User: The target is a bacterial nucleotidyltransferase domain-containing protein, or one domain of it: MIALTLPQREVIRSLCHEYKVMKLELFGSATRADFDPQHSDIDVLVEFVPGTDLGPWMGRFFDLQRRLEAILQCKVDLVVGNGLRNPYFIRAINQDRHVLYAA
The starting antibody Fv is: VH: QVQLLESGGGLVQPGGSLRLSCAASGFTFSNYGMSWVRQAPGKGLEWVSGITPDGRYTYYADSVKGRFTISRDNSKNTLYLQMNSLRAEDTAVYYCARPLEPGNPFGLFDYWGQGTLVTVSS VL: QSVLTQPPSASGTPGQRVTISCSGSSSNLGIYFISWYQQLPGTAPKLLIYKNDERPSGVPDRFSGSKSGTSASLAISGLQSEDEADYYCSAQKYSFTRGVFGGGTKLTVL

Here is the predicted structure of the unmutated complex.
């Protein structure tokens, strides 16, 4: 499992306020004992406050992704969870989920 | 009619450089993320690089990171790939590709150019 | 991340139904949306199927896609000689994430 320092958690909290994030979760390998920080991507599920403006061409989404990469020092696959209804996706992540932030 | 037209391929020695161009027409280029996808002779498809519609964010496959630079000029409707420190394994047909979802620099490509061949050989 | 495996070849005769499989190295394709591309000889790829089973405008309904928890399939019914091509699956976790391509399947129409 990825280990986050208290400063990293505080920076993530501030970032979530700035981007109007309602919930931020890790899923996949970053939640497991076999996580390899040198070679693994970090899977992150984000839920924004409904109606949040992500700017032209999803600009604030890509800004958030890059800033999370800077904090975590890894590639981040950022997935929007708002309205995601695919039952196979939901079932697949429920075994390996960890909340980083909730408003 | 959507068209993508690659150019700039050719023969180059290992360690050399090439710049690929892709001229876009028939759609509003600045609304679309764009990608380069390559195919080695007789081999499968490999995503190489992507760029957001406004050019602010660029993405690269690990195999080319640090050597290739994607860019765009929205005033000229043109996508570019600067390829430096070329290796034999970079030999491929390079395709310019437009996403089905306009902002997406990563995939679901509904339009492709005809490709331009890059050959890296001594 | 999963490596996508396709059979290197497939064949059929005109009018038959053929399927091409796409499987991951792990059992968990559940977090991926699958797409399919057709590449006719000497041409660029063409998108046939996206989001597991949806067709772009202009793709005939004899092409269909499906996905289970461990694999995906492209089915071609009413096979035609013009369907002789290479077929690639591709997977991505959701919109706006990096994806991968399968190795491709060469379909021969006998």
């Amino acid at each position: 499992m990825i280990a986050l320092t208290l400063p990293q958690r505080e920076v993530i909290r501030s970032l979530c306020h700035e981007y109007k994030v309602m919930k931020l979760e890790l899923f996949g390998s970053a939640t497991r004992a076999d996580f390899d920080p040198q070679h693994s991507d970090i899977d992150v599920l984000v839920e924004f406050v409904p109606g949040t403006d992500l700017g032209p061409w999803m600009g604030r989404f890509f800004d958030l992704q890059r800033r999370l990469e800077a904090i975590l020092q890894c590639k981040v696959d950022l997935v929007v969870g708002n309205g995601l209804r695919n039952p196979y996706f939901i079932r697949a992540i429920n075994q390996d989920r960890h909340v980083l932030y909730a408003a | 009619q959507v068209q993508l037209l690659e150019s700039g391929g050719g023969l180059v020695q290992p360690g050399g450089s090439l710049r690929l161009s892709c001229a876009a027409s028939g759609f509003t280029f600045s609304n679309y993320g764009m990608s380069w996808v390559r195919q080695a002779p007789g081999k499968g498809l490999e995503w190489v690089s992507g760029i957001t519609p406004d050019g602010r964010y660029t993405y690269y496959a690990d195999s080319v990171k640090g050597r290739f630079t994607i860019s765009r000029d929205n005033s000229k409707n043109t996508l570019y790939l600067q390829m430096n420190s070329l290796r034999a394994e970079d030999t491929a047909v390079y395709y310019c590709a437009r996403p089905l979802e306009p902002g997406n620099p990563f995939g679901l490509f509904d339009y492709w150019g005809q490709g331009t061949l890059v050959t890296v050989s001594s | 991340q999963s490596v996508l495996t396709q059979p290197p070849s497939a064949s059929g005769t005109p009018g038959q139904r053929v399927t091409i499989s796409c499987s991951g190295s792990s059992s968990n394709l559940g977090i991926y949306f699958i797409s399919w591309y057709q590449q006719l000889p000497g041409t660029a790829p063409k998108l046939l199927i996206y989001k597991n089973d949806e067709r772009p405008s202009g793709v005939p309904d004899r092409f269909s896609g499906s996905k289970s928890g461990t694999s995906a399939s492209l089915a071609i019914s009413g096979l035609q000689s013009e369907d002789e091509a290479d077929y690639y699956c591709s997977a991505q976790k959701y919109s706006f994430t990096r994806g991968v391509f399968g190795g491709g399947t060469k379909l021969t129409v006998l």
Where does it sit?

Advisor: The heavy chain covers W57 and the helix bearing F62, D63, Q65 and R66. The light chain reaches M58, F61, the strand residues D43, D77 and V79, and the stretch from L84 to F89. Antibody residues carry H: or L: and are numbered sequentially along each chain; target residues have no prefix. All structures and outcomes are computed, not measured, with each change judged by how a model rates the predicted interface.

User: In CDR-H2, H:Y59 hydrogen-bonds to Q65. What does H:Y59L do?

Advisor: The candidate scores below the starting design, which remains the baseline. The model finds no reliable pose. Leucine is shorter and cannot make that hydrogen bond, which probably matters.

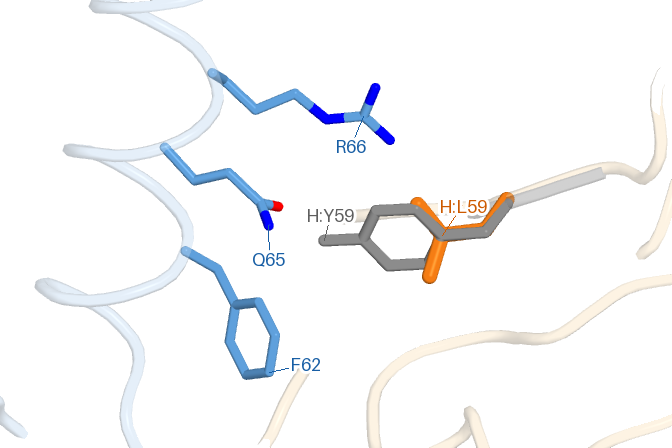
H:Y59L is overlaid on the earlier pose near F62, Q65 and R66, with the old side chain gray, the new one orange and target residues blue. Dashes in these pictures mark polar contacts in a single prediction; the description keeps to bonds found in a majority of the models.

User: What about H:T58L, L:F96P and L:T97S? The H:T58 backbone bonds to R66, L:F96 rests against M58, F61 and F62, and L:T97 grazes D77, L78 and V79.

Advisor: Together they score below the baseline, with no dependable placement. Removing an aromatic ring from a hydrophobic patch is the likeliest cause, though it is not tested alone.

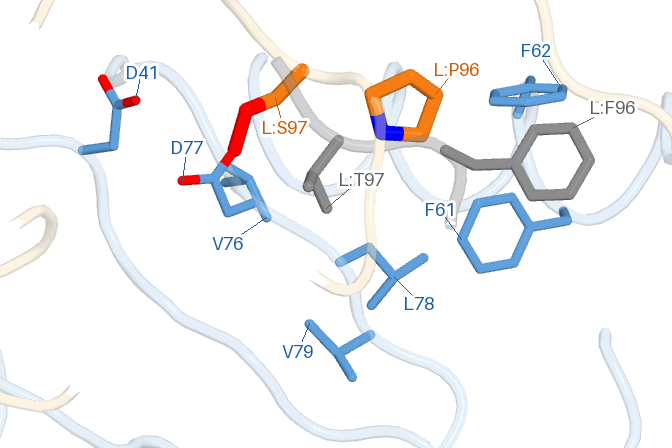
L:F96P and L:T97S are shown with target residues including F61, F62, D77 and V79.

User: In CDR-L1, L:F33 lies against N86. How does L:F33R fare?

Advisor: It scores above the baseline and replaces it. The arginine makes no lasting target contact, but L:Y94 shifts from V79 to pack and hydrogen-bond with N86, while L:S95 takes up V79. The benefit may be indirect, with the ring's removal letting CDR-L3 settle against N86.

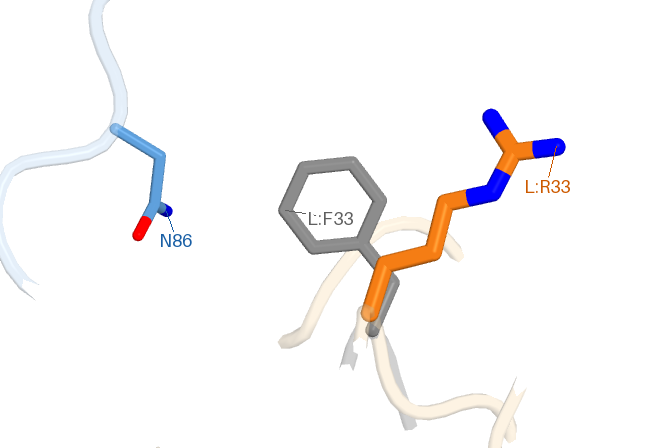
L:F33R is shown beside N86.

User: Suppose we combine H:T58W, H:G103S and L:Y94E. H:T58 has its backbone bond to R66, H:G103 skims F62, and L:Y94 touches L84, N86 and F89.

Advisor: This candidate scores above the baseline, and all three changes carry forward. H:W58 keeps the backbone bond, H:S103 meets W57, and L:E94 lies against V79, L84 and F89. L:R98 gains a hydrogen bond to the V76 backbone, while H:R56 loses its salt bridge to D63. The new contacts may outweigh the losses, but no single change can be credited.

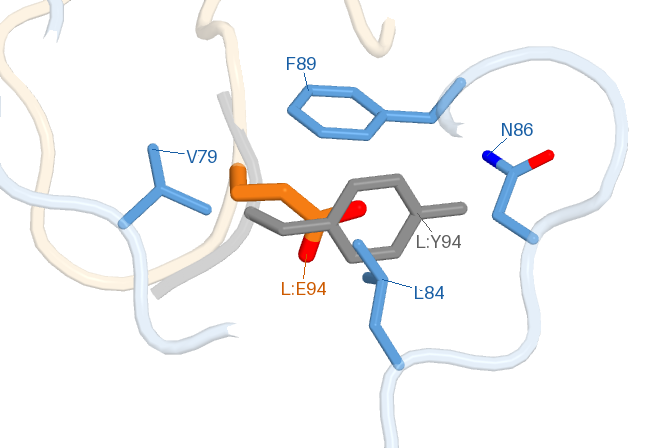
L:Y94E is shown among V79, L84, N86 and F89.

User: And H:R56K with L:R98Y? H:R56 only brushes R66, while L:R98 sits near K75, forms salt bridges with E69 and D77, and bonds to the V76 backbone.

Advisor: The pair scores far below the baseline, and the pose becomes uncertain. Tyrosine has no positive charge to offer those acidic residues, which plausibly explains much of the drop.

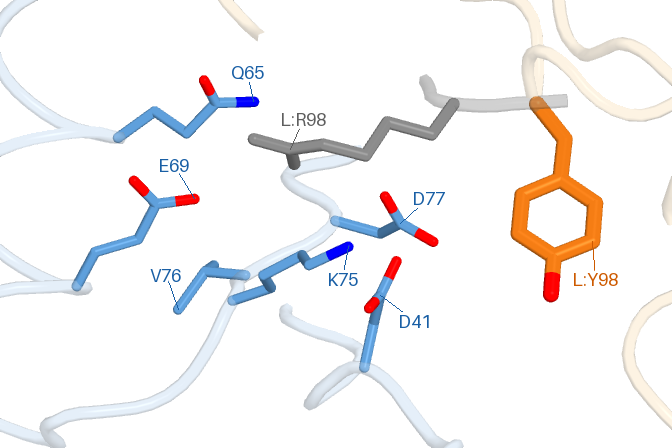
L:R98Y is overlaid on the earlier pose near E69, K75, V76 and D77.

User: Take H:R56K with H:Y59F and L:I31R instead. H:R56 brushes R66, H:Y59 packs against F62 and bonds to Q65, and L:I31 touches F89.

Advisor: That scores below the baseline. L:R31 spreads across F27, F89, A92 and I93, but H:K56 has no stable contact and H:F59 keeps only the F62 packing. L:R98 also lets go of E69 and V76. The lost polar contacts may cost more than the added packing returns.

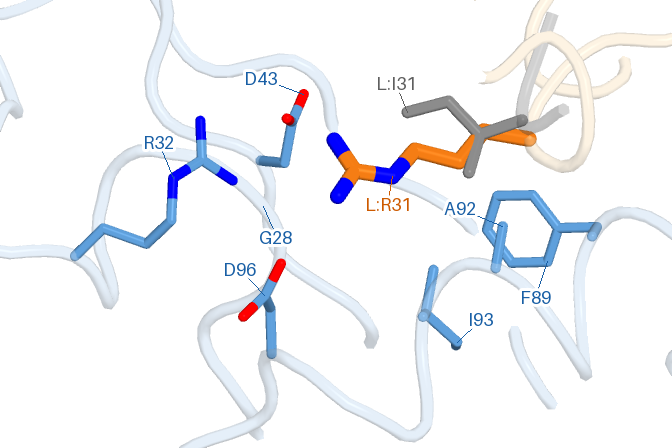
L:I31R is shown with nearby target residues including F89, A92 and I93.

User: How about H:Y59R and L:F96Y, where the old residues contact F62 and Q65, and M58, F61 and F62, respectively?

Advisor: The baseline holds, as this candidate scores below it. L:Y96 keeps the same partners. H:R59 bonds to Q65 and the V76 backbone and pairs with E69, but leaves F62 and approaches the like-charged K75. L:R98 loses E69, so the arginines may be competing.

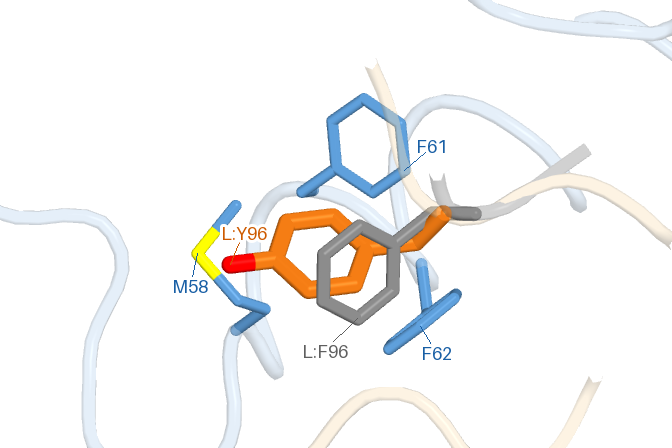
L:F96Y is shown against M58, F61 and F62.

User: What happens with H:Y59Q and L:G30M? H:Y59 contacts F62 and Q65, and L:G30 lightly touches Y88, F89 and A92.

Advisor: They score far below the baseline, without a convincing pose. Glutamine gives up the ring against F62, and methionine may disturb a loop shaped around glycine. Either could be responsible.

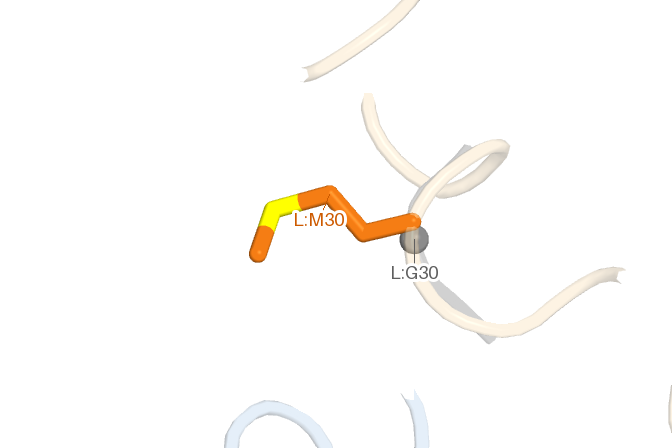
L:G30M is shown with no target residue close enough to draw.

User: In CDR-H3, H:F106 makes only glancing contact with F62 and Q65. What does H:F106R give?

Advisor: It scores far below the baseline, and the model cannot place it reliably. Such light contacts hardly explain that. Perhaps the ring supports the loop, or a charge is poorly tolerated beside F62.

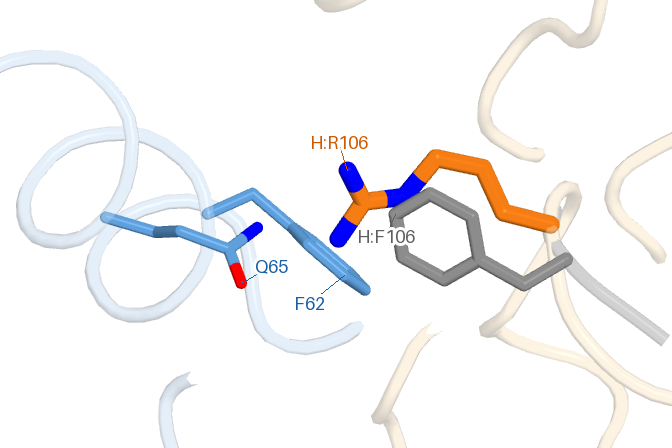
H:F106R is shown near F62 and Q65.

User: Consider H:S30T, H:P105A and H:F106Y. H:S30 grazes W57, H:P105 rests on F62, and H:F106 skims F62 and Q65.

Advisor: Far below the baseline is where this candidate scores, again with an uncertain pose. Alanine offers F62 less surface, and tyrosine adds a hydroxyl that may lack a partner, but their effects cannot be separated.

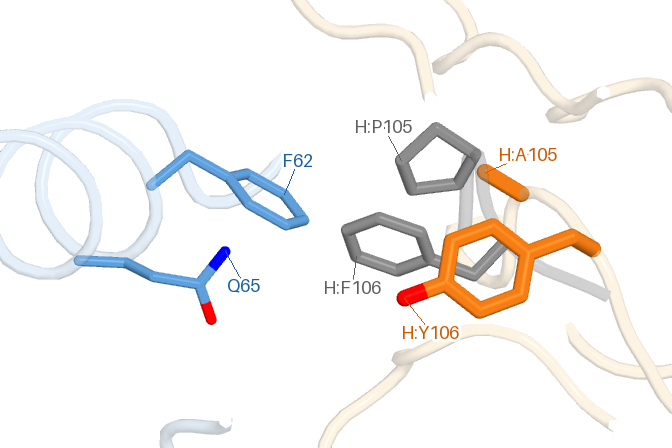
H:F106Y and H:P105A are shown near F62 and Q65.

User: What of H:W58E with H:P105I? The tryptophan's backbone bonds to R66, and the proline rests on F62.

Advisor: These score above the baseline and are both kept. H:E58 retains the backbone bond, and H:I105 only grazes F62. Elsewhere, H:S103 reaches M58, and L:S95 takes over V79 from L:E94 and bonds to the V80 backbone. That adjustment may be the benefit. Glutamate could also suit the positive R66, though no salt bridge appears.

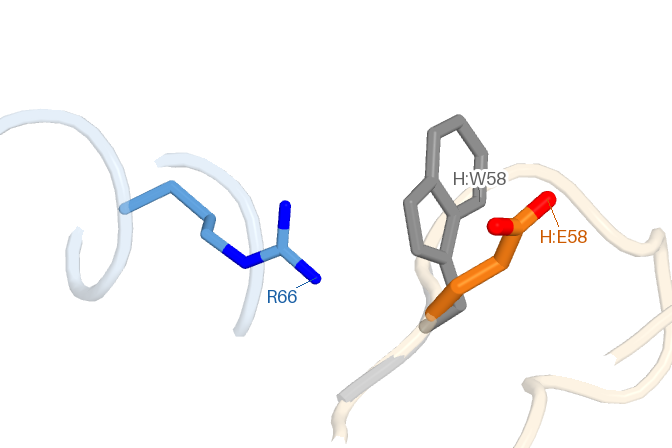
H:W58E is shown beside R66.

User: And L:R33L with L:R98K? L:R33 has no lasting contact, while L:R98 engages E69, K75, V76 and D77.

Advisor: The combination scores below the baseline. L:L33 just reaches N86. L:K98 pairs with D41 and makes a backbone bond to D77, but the E69 and V76 links disappear. L:S95 also loses V79 and V80, and L:F96 loses F62. Lysine seemingly cannot reproduce arginine's spread of hydrogen bonds, though L:R33L may contribute.

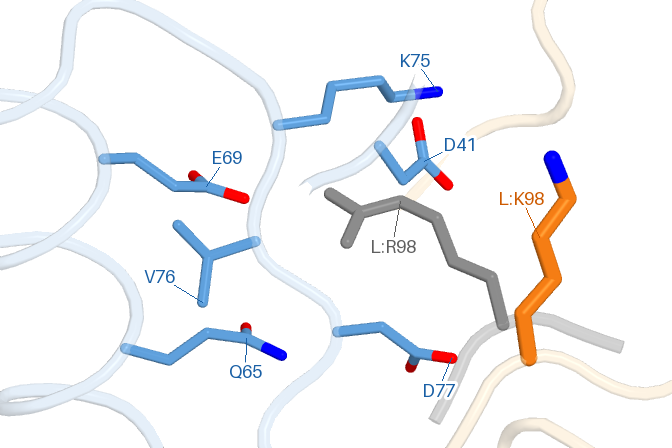
L:R98K is shown with target residues including D41, E69, V76 and D77.

User: H:Y57 lies against G59, F62, D63 and R66, and H:F106 skims F62. What do H:Y57F and H:F106W do?

Advisor: Scoring above the baseline, this candidate takes its place. H:F57 keeps G59, F62 and D63, H:W106 still only skims F62, and H:S103 gains packing there. The tyrosine hydroxyl looks dispensable, and the larger tryptophan may help position CDR-H3.

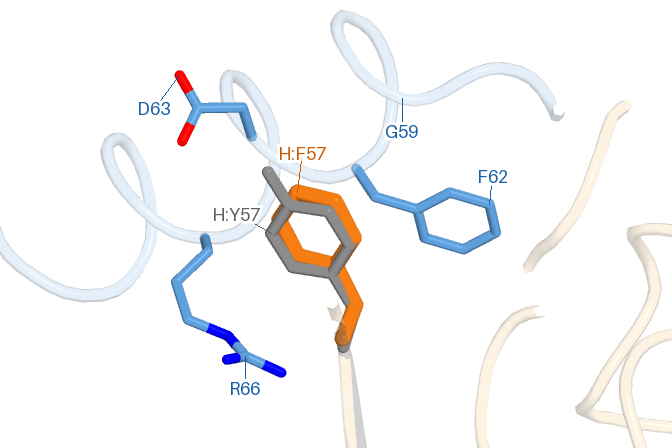
H:Y57F is shown with G59, F62, D63 and R66.

User: How do H:F57S and L:S95D compare? H:F57 covers G59, F62 and D63, while L:S95 touches F61 and V79 and bonds to the V80 backbone.

Advisor: They score far below the baseline, and no trustworthy pose emerges. Serine removes the ring from the helix, and aspartate puts a charge beside hydrophobic residues. Both are plausible penalties.

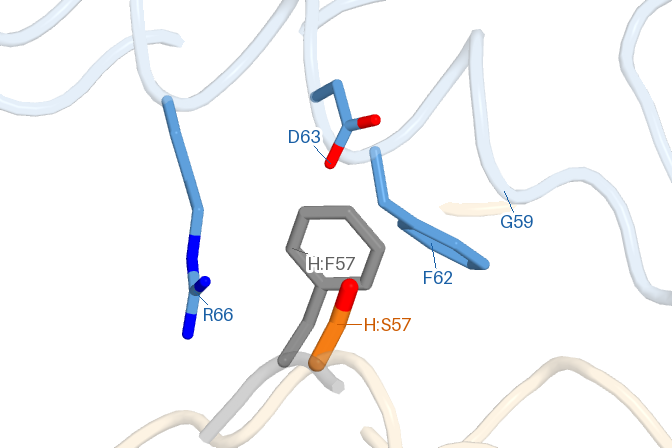
H:F57S is shown near G59, F62, D63 and R66.

User: What about H:F57H, L:I31L and L:T97S? H:F57 covers G59, F62 and D63, L:I31 touches F89, and L:T97 touches D77.

Advisor: This set scores far below the baseline. H:H57 keeps G59 and F62 and hydrogen-bonds to D63, L:L31 adds F27 and A92, and L:S97 stays on D77. However, H:S103 and L:F96 lose F62, and L:S95 loses F61. Looser packing around those target rings may explain the fall.

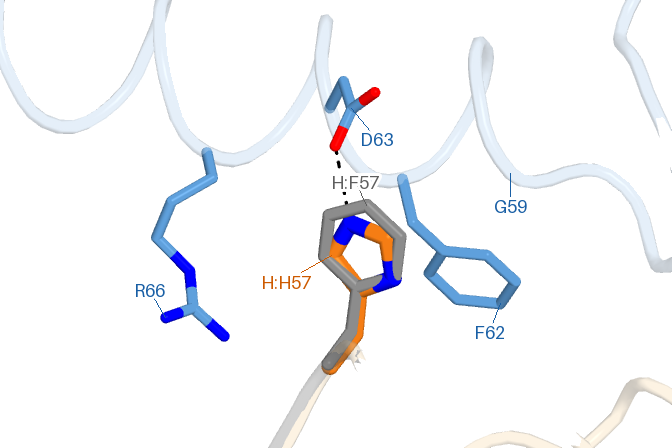
H:F57H is shown with G59, F62, D63 and R66.

User: Which design is best overall?

Advisor: The one carrying H:Y57F, H:T58E, H:G103S, H:P105I, H:F106W, L:F33R and L:Y94E. It scores far above the start, with a confidently predicted interface, although real binding is unknown.
Its sequence is: VH: QVQLLESGGGLVQPGGSLRLSCAASGFTFSNYGMSWVRQAPGKGLEWVSGITPDGRFEYYADSVKGRFTISRDNSKNTLYLQMNSLRAEDTAVYYCARPLEPSNIWGLFDYWGQGTLVTVSS VL: QSVLTQPPSASGTPGQRVTISCSGSSSNLGIYRISWYQQLPGTAPKLLIYKNDERPSGVPDRFSGSKSGTSASLAISGLQSEDEADYYCSAQKESFTRGVFGGGTKLTVL

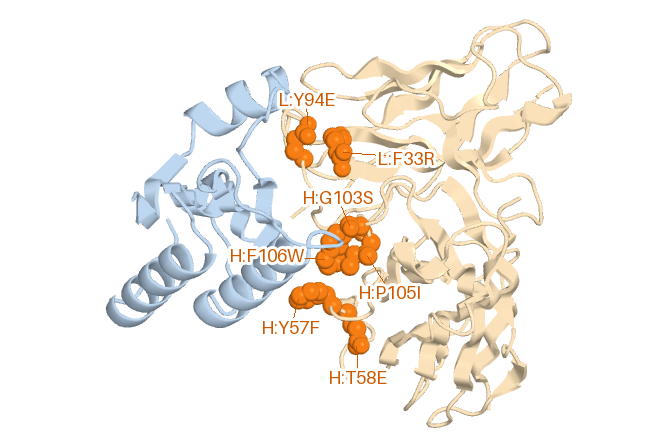
The final complex is shown with the target pale blue, the binder pale orange and side chains that differ from the start as orange spheres.

User: So what does this target want from a binder?

Advisor: The predictions favor aromatic packing around M58, F61 and F62, supplied by H:F57, H:Y59 and L:F96. Tyrosine seems to suit H:59 because it both covers F62 and bonds to Q65. H:F57 and H:W106 arrive together, and a ring without a polar hydroxyl looks best at each.

Around that core, the predictions favor charge matching: L:K93 with D43 and D77, L:R98 with E69, and H:D62 with K75. Small polar serines at H:103 and L:95 bond to the backbones of W57 and V80, while L:I31 and L:E94 cover F89. H:58 binds R66 through its backbone and accepts varied side chains, and arginine is preferred to phenylalanine at L:33.

The predictions argue against replacing H:Y59 or putting arginine at H:106. Less certainly, since these changes come in combinations, they discourage replacing L:R98 or L:F96, a small or polar residue at H:57, a charge at L:95 and bulk at L:30. Extra contacts at the edge do not appear to make up for a loosened core.